Side-chain changes in a minibinder against a flagellar biosynthesis protein

The target is a flagellar biosynthesis protein from Eubacteriales.

Target sequence: MTKIGADFETLLKEQLDKNSGIDKNGGLQFSKHAKERVAQRGIELTPKLMTDLNNAVDKASKKGAKDIVVFDMLNAFIVNVPNKTVVTTMSGNEMRDNVFTNIDAAVIL

Starting binder: SLLEEIEKDADEAYEAIEKGESLKEAVKKLLEKLFKLIYSIKDVVEVYWILGAVFEKKFKKNPEEFEKFFEEMKETAREKFEKKYLLNN

A model of the two together, with the target as the first chain:
């Protein structure tokens, strides 16, 4: 139901316009929306998860990717690589209802 | 339906594991069948999640076995889909 390409760009703009005090860990930050989704889903942002996300972003950056999905069995993290920002997180049900037309690559955690 | 096809193939893989097939072979055969259903990055993620949910239920009473299954699935998915859909980790 959601217009994925337009919705993603809208979410990105909204997050870039918001508080720059979003947490940074190795340069990777979570938008306000992504933090809300993390809390809503009960996702623990462990040091290992943050390391894995940063590694995925670094690899994607070296290959010139703009937007990637980083996922495990339960969750997906949508990352804007140039801004080093996790834009949102989602589950399998939410992924099924969304089509990502601008995702350049995927990384399995 | 797509979900029904995935569940059928998952049932077959689970039965093979219970009959003594190695985890590696069962997962390899499973993903080879499901590869035909994959046309995009979204499909890879969606199939991966459906399999996770299905097998979590199947291994509900044995979380160590689920963990081993999931590690094997991760390794096999990386090998199978890397050329087309995944960044090398």
């Amino acid at each position: 139901m959601t217009k994925i390409g337009a919705d993603f760009e809208t979410l990105l703009k909204e997050q870039l316009d918001k508080n720059s005090g979003i947490d940074k860990n190795g340069g990777l930050q979570f938008s306000k929306h992504a933090k809300e989704r993390v809390a809503q889903r009960g996702i623990e942002l462990t040091p290992k998860l943050m390391t894995d996300l940063n590694n995925a972003v670094d690899k994607a950056s070296k290959k010139g990717a703009k937007d990637i999905v980083v996922f495990d069995m339960l969750n997906a993290f949508i990352v804007n690589v140039p801004n080093k920002t996790v834009v949102t997180t989602m589950s399998g049900n939410e992924m099924r209802d969304n089509v990502f037309t601008n995702i350049d690559a995927a990384v399995i955690l | 339906s797509l979900l029904e096809e995935i569940e059928k193939d998952a049932d077959e893989a689970y039965e093979a594991i219970e009959k003594g097939e190695s985890l590696k072979e069962a997962v390899k055969k499973l993903l080879e069948k499901l590869f035909k259903l994959i046309y995009s990055i979204k499909d890879v993620v969606e199939v991966y999640w459906i399999l996770g949910a299905v097998f979590e239920k199947k291994f509900k009473k044995n979380p160590e076995e689920f963990e081993k299954f999931f590690e094997e699935m991760k390794e096999t998915a990386r090998e199978k889909f890397e050329k087309k859909y995944l960044l090398n980790n």

Every structure and every effect on binding described here is computed, not measured.

Round 1 tries E46P/F70L, and predicted binding drops sharply from the starting design, our first reference. Binder E46, on helix 3, forms a salt bridge with target R96, while binder F70, on helix 4, rests against target M73. The variant has no reliable placement on the target. Proline could disrupt helix 3, but its effect cannot be separated from that of the leucine.

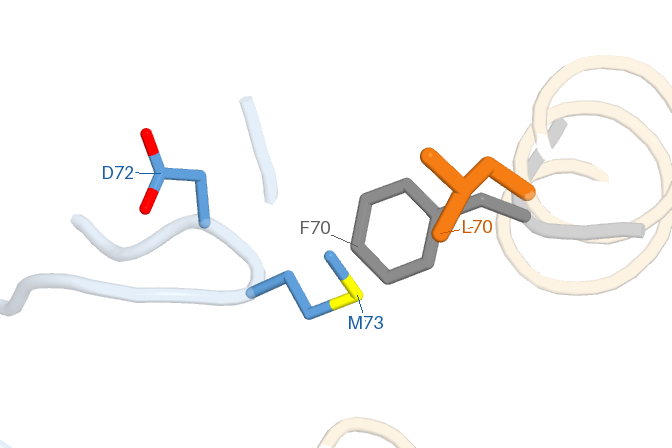
F70L overlaid on the reference pose near target D72 and M73, with the old side chain gray, the new one orange and the target residues blue. Here and below, any dashes link polar atoms that lie close in one sampled model; the text follows the consensus of the predictions, so the two can differ.

Round 2 is L3E/E56M: modelled binding improves greatly over the reference. Binder position 3, on helix 1, has no lasting target contact before or after, while the new methionine on helix 3 just reaches target M73. Elsewhere, binder I41 gains target F100, and binder K42 gains a salt bridge with target D97. Replacing a charge with a nonpolar side chain near a target methionine is a plausible benefit, though neither change is tested alone. Both carry forward into the new reference.

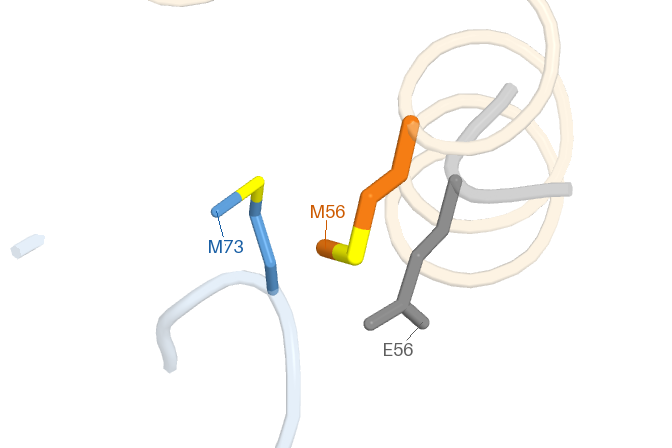
E56M beside target M73.

With I50T in round 3, the predicted affinity falls steeply. The helix 3 isoleucine has no persistent target contact, and threonine only grazes target R96. However, binder I41 loses target F100, and binder K42 stops packing against target M95 and D97. A smaller, more polar residue may alter how the helix sits, which would make the damage indirect. I50 stays.

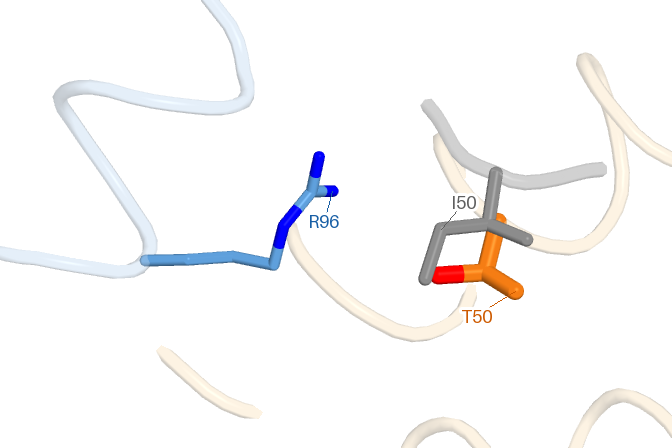
I50T near target R96.

With M56I/Y85F in place for round 4, the binder is predicted to underperform the reference by a wide margin. Isoleucine gives up the light touch on target M73, and the contacts with target F100 and D97 gained in round 2 disappear. Binder position 85, on helix 4, keeps its hydrogen bond to target A106, which runs between backbones and needs no tyrosine hydroxyl. Either change could be responsible, and neither is kept.

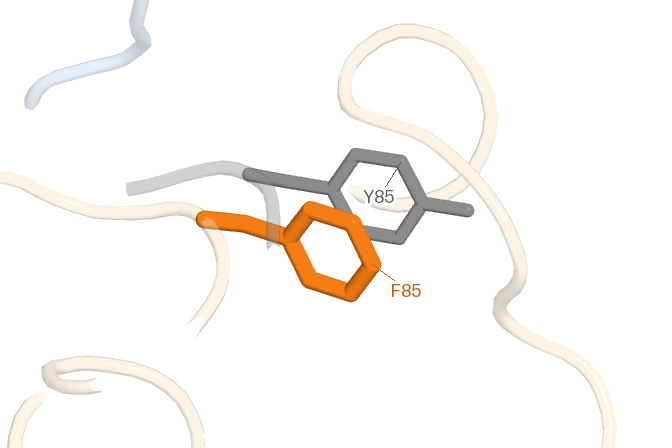
Y85F, with no target residue close enough to draw.

Round 5 tries F66L/L86Y, and computed binding drops heavily. In the reference, binder F66 on helix 4 leans on target M73, and binder L86 in the terminal loop lies against target A106 and I108. The variant gives no dependable pose. Shrinking one hydrophobic side chain while enlarging another might spoil the fit at either site. The reference stands.

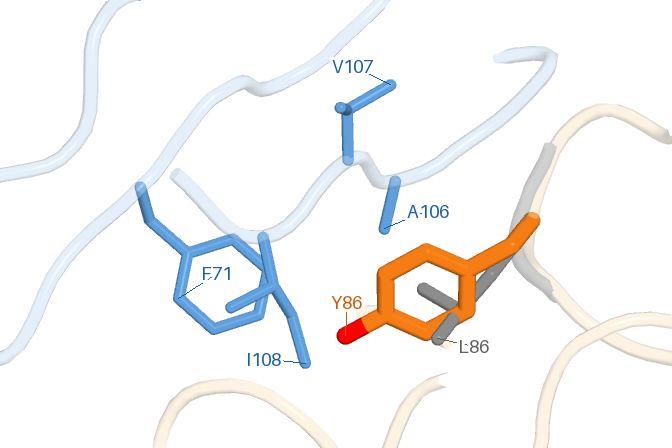
L86Y among target F71, A106, V107 and I108.

Round 6 is E46F: predicted binding deteriorates badly versus the reference. Here the glutamate only brushes target M95, whereas phenylalanine lies against target N93 and R96. A few other contacts appear too, but binder I41 loses target F100 and binder K42 loses its salt bridge to target D97. The ring may shift helix 3 at a cost the added packing does not repay, and it is not kept.

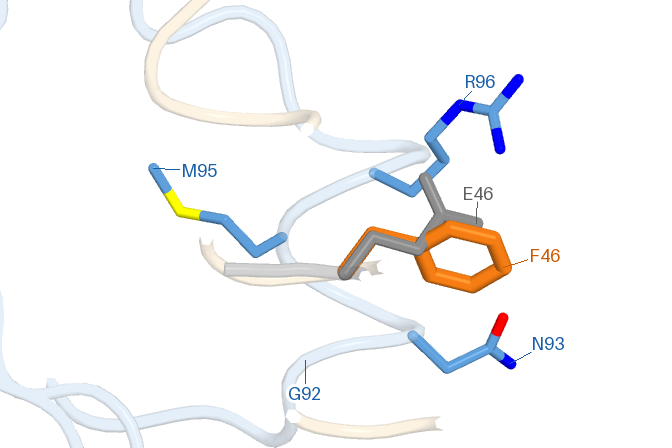
E46F with target G92, N93, M95 and R96.

With K42P in round 7, the modelled affinity falls a long way. This helix 3 lysine lies across target M95, D97 and F100 and pairs its charge with D97. Proline retains only the M95 contact, and binder I41 and V45 both lose target F100. The loss of reach and charge probably hurts, and proline may also constrain the backbone awkwardly. K42 stays.

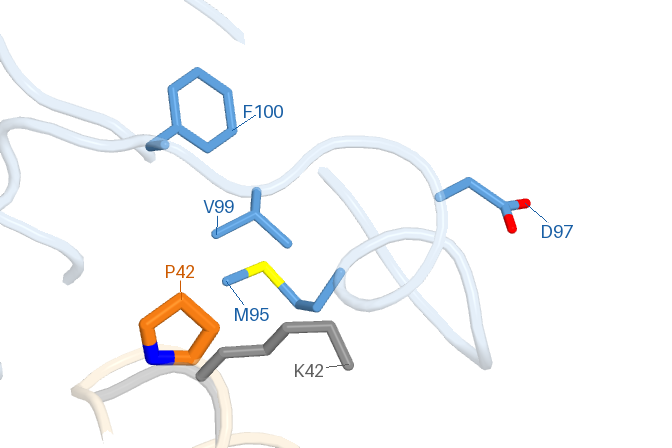
K42P with target M95, D97, V99 and F100.

With M56R in place for round 8, the binder is expected to underperform the reference. Arginine skims target M73 much as methionine does, but binder I41 again loses target F100, and binder K42 loses target D97. The contacts at position 56 itself do not explain the decline. Methionine is retained.

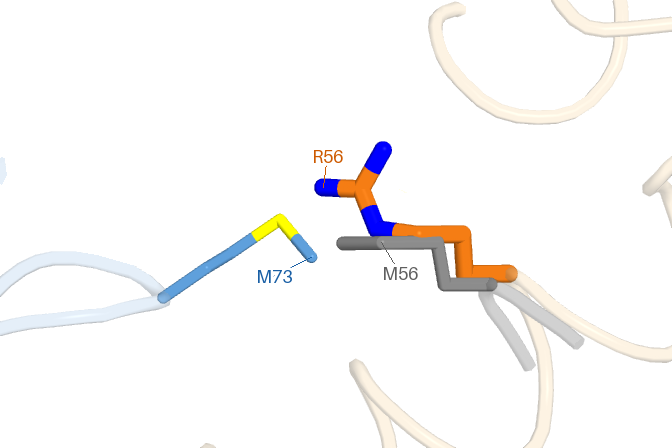
M56R beside target M73.

Round 9 tries R78I, and predicted binding rises. The helix 4 arginine donates a hydrogen bond to the backbone of target I108, a residue that isoleucine touches only lightly. In exchange, binder K74 packs against target L109, and binder N88 contacts target V107 and hydrogen-bonds to the I108 backbone. Binder L87 loses target V107, and binder N89 loses its bond to target K59. The shorter side chain may let the binder's tail settle better along this target strand. R78I joins the reference.

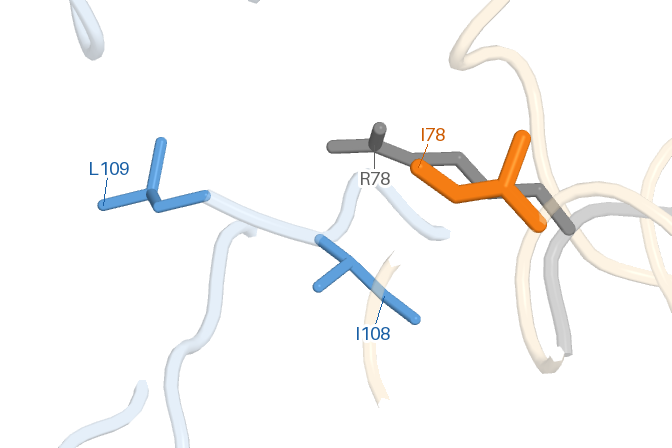
R78I near target I108 and L109.

Round 10 is K74L/L87E: computed binding deteriorates severely, and no trustworthy pose emerges. In the reference, binder K74 on helix 4 lies along target I108 and L109. Binder L87, in the tail, meets target A60 and A105 while its backbone pairs with target A106. Glutamate would bring a charge to those nonpolar alanines, a likely penalty, although losing the lysine may matter too. Both changes are dropped.

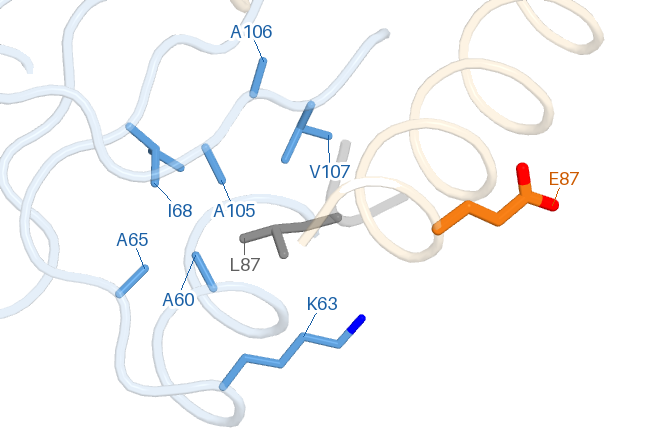
L87E overlaid on the reference pose near target A60, K63, A105, A106 and V107.

With F70L/L86Q in round 11, the predicted affinity falls sharply. The pair removes an aromatic ring next to target M73 and puts a polar amide where leucine covers target A106 and I108. Poorer hydrophobic packing is a reasonable guess, but the variant's placement is too uncertain to read new contacts from. The reference is unchanged.

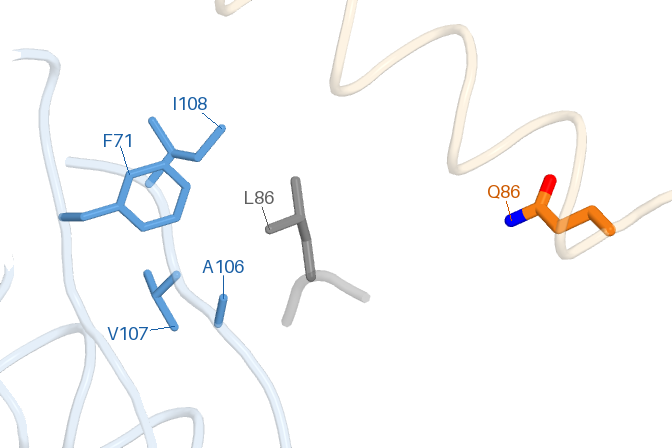
L86Q overlaid on the reference pose near target F71, A106, V107 and I108.

With G52R/L87Y in place for round 12, modelled binding is far weaker than for the reference. Binder G52, on helix 3, is just within reach of target M73, and binder L87 fits against target A60 and A105. Both replacements are bulkier, so crowding at either site could explain why no convincing complex forms. Neither is kept.

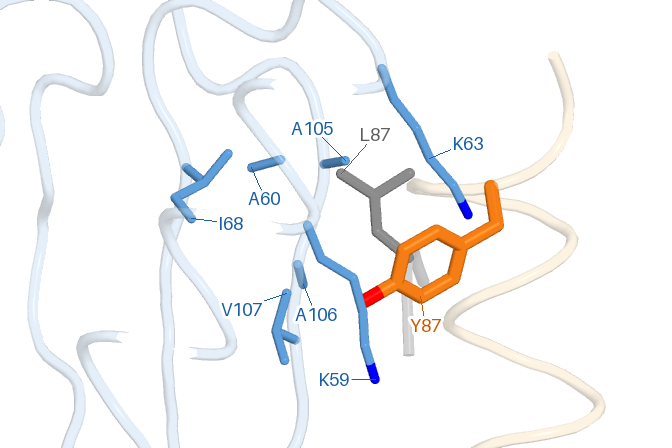
L87Y overlaid on the reference pose near target K59, A60, K63, A105, A106 and V107.

Round 13 tries F70L/K74Q, and predicted binding drops steeply, again without a reliable pose. Both positions are on binder helix 4, where F70 meets target M73 and K74 meets target I108 and L109. Glutamine is shorter than lysine and uncharged, so it may hold the end of the target chain less well. F70L has now appeared in three large losses, but always with another change, so its own share is unknown. The reference stays.

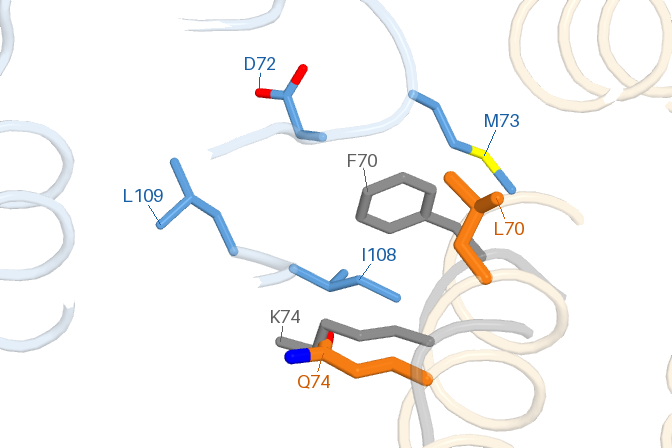
K74Q and F70L overlaid on the reference pose near target D72, M73, I108 and L109.

Round 14 is W49M/F70A: computed binding improves over the reference. Binder W49, on helix 3, spreads over target M73 through A76, M90 through G92, and M95, and hydrogen-bonds to the backbone of target D72. Methionine keeps most of that patch but gives up M90, M95 and the hydrogen bond. Binder A70 only grazes target M73.

Meanwhile, target R96 gains a salt bridge from binder E3 and packing from binder E46 and I50. Trimming two large aromatics may let the binder reseat toward that arginine, though the credit belongs to the pair. Binder I41 loses target F100 and binder K42 stops packing against target M95 and D97, so these contacts, lost in earlier declines too, appear not to be essential. Both changes carry forward.

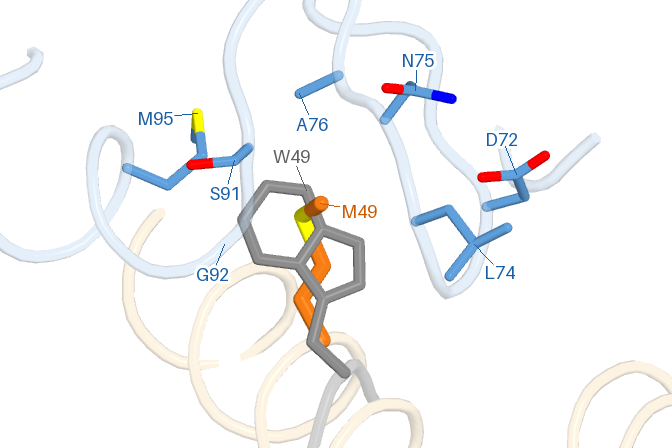
W49M with target D72, L74, N75, A76, S91, G92 and M95.

With K19R in round 15, the predicted affinity stays about where it was. Neither side chain at this helix 1 position makes a lasting target contact, and the positive charge is preserved, which fits a neutral result. The reference keeps K19.

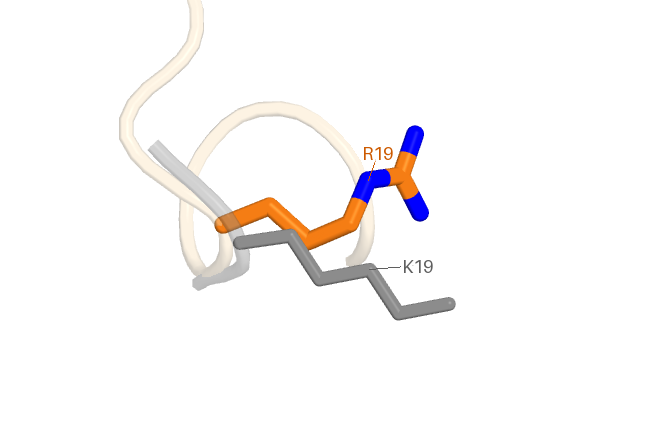
K19R, with no target residue near enough to draw.

With E46F/M56R in place for round 16, the binder is predicted to roughly match the reference. Phenylalanine keeps the contact with target R96 and adds target G92, while binder I50 loses R96. At binder position 56, both methionine and arginine now rest against target L74. Each change hurt on its own in an earlier reference, so their tolerance here may reflect the rearranged interface. The pair is not adopted.

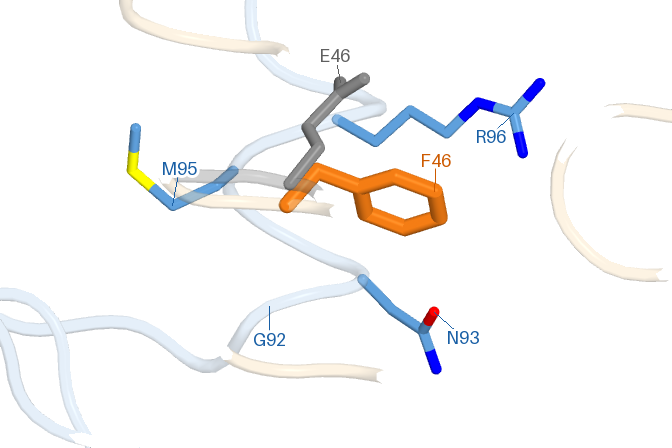
E46F beside target G92, N93, M95 and R96.

Round 17 tries L86E, and modelled binding drops. Leucine covers target F71, A106 and I108, whereas glutamate lies against target A105 and makes a backbone hydrogen bond with target A106. Contacts along helix 3 shift too, with binder I41 losing target I103 and A105 and binder V45 losing target M95. A carboxylate is probably a poor cover for this hydrophobic patch. L86 stays.

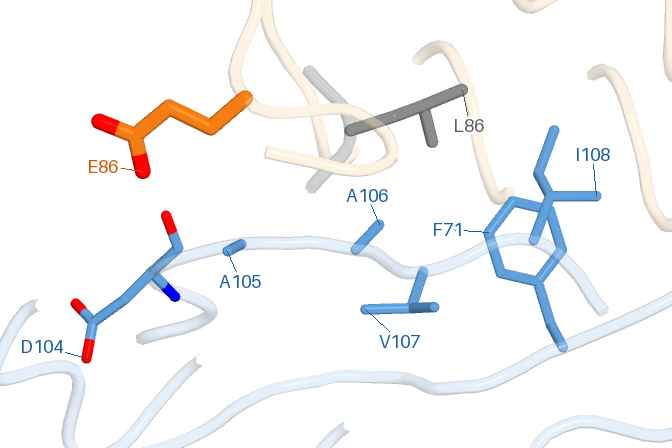
L86E with target F71 and D104 through I108.

The best design overall is the one from round 14, which carries L3E/W49M/E56M/F70A/R78I. It is predicted to bind far better than the start, and its interface is modelled with confidence.

Final binder: SLEEEIEKDADEAYEAIEKGESLKEAVKKLLEKLFKLIYSIKDVVEVYMILGAVFMKKFKKNPEEFEKFAEEMKETAIEKFEKKYLLNN

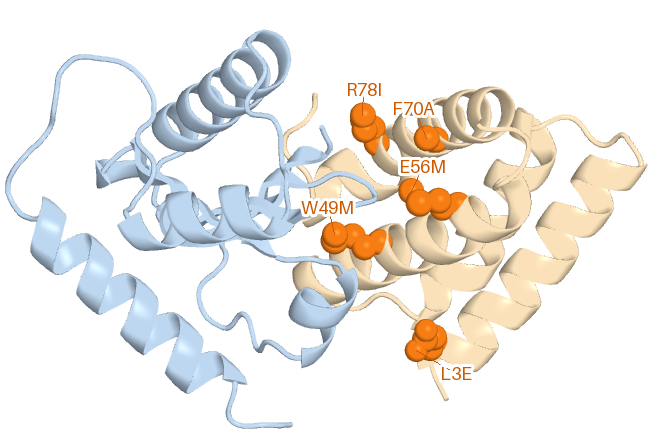
The whole final complex, with the target pale blue, the binder pale orange and the side chains that differ from the start as orange spheres.

The predictions favor a largely hydrophobic helix 3 on the binder: I41 against target I103 and A105, V45 against target V69, F71 and M95, and an aromatic Y48 against target F71, M73 and I108. Those three are never varied, so their support comes from contacts alone. A flexible methionine at binder position 49 suits the patch around target L74 and G92, at least when paired with alanine at 70, and methionine at 56 also meets target L74. At the edge, the favored design has a long lysine at 42 reaching target N98 and F100, and surrounds target R96 with binder E3, E46 and I50.

The predictions also favor holding the target's last strand with helix 4 and the tail. Binder K74 lies along target I108 and L109, isoleucine does better than arginine at 78, and the backbones of binder Y85 and L87 pair with target A106. Leucines at 86 and 87 cover the neighboring nonpolar surface.

The clearest things to avoid are proline at binder position 42, threonine at 50 and glutamate at 86, each predicted to weaken binding alone. Proline at 46, isoleucine at 56, leucine at 66 or 70, phenylalanine at 85, replacements of K74, and other polar or bulky residues at 86 and 87 are suspect, but are seen only in pairs. Phenylalanine at 46 and arginine at 56 depend on the surrounding design and bring no predicted gain.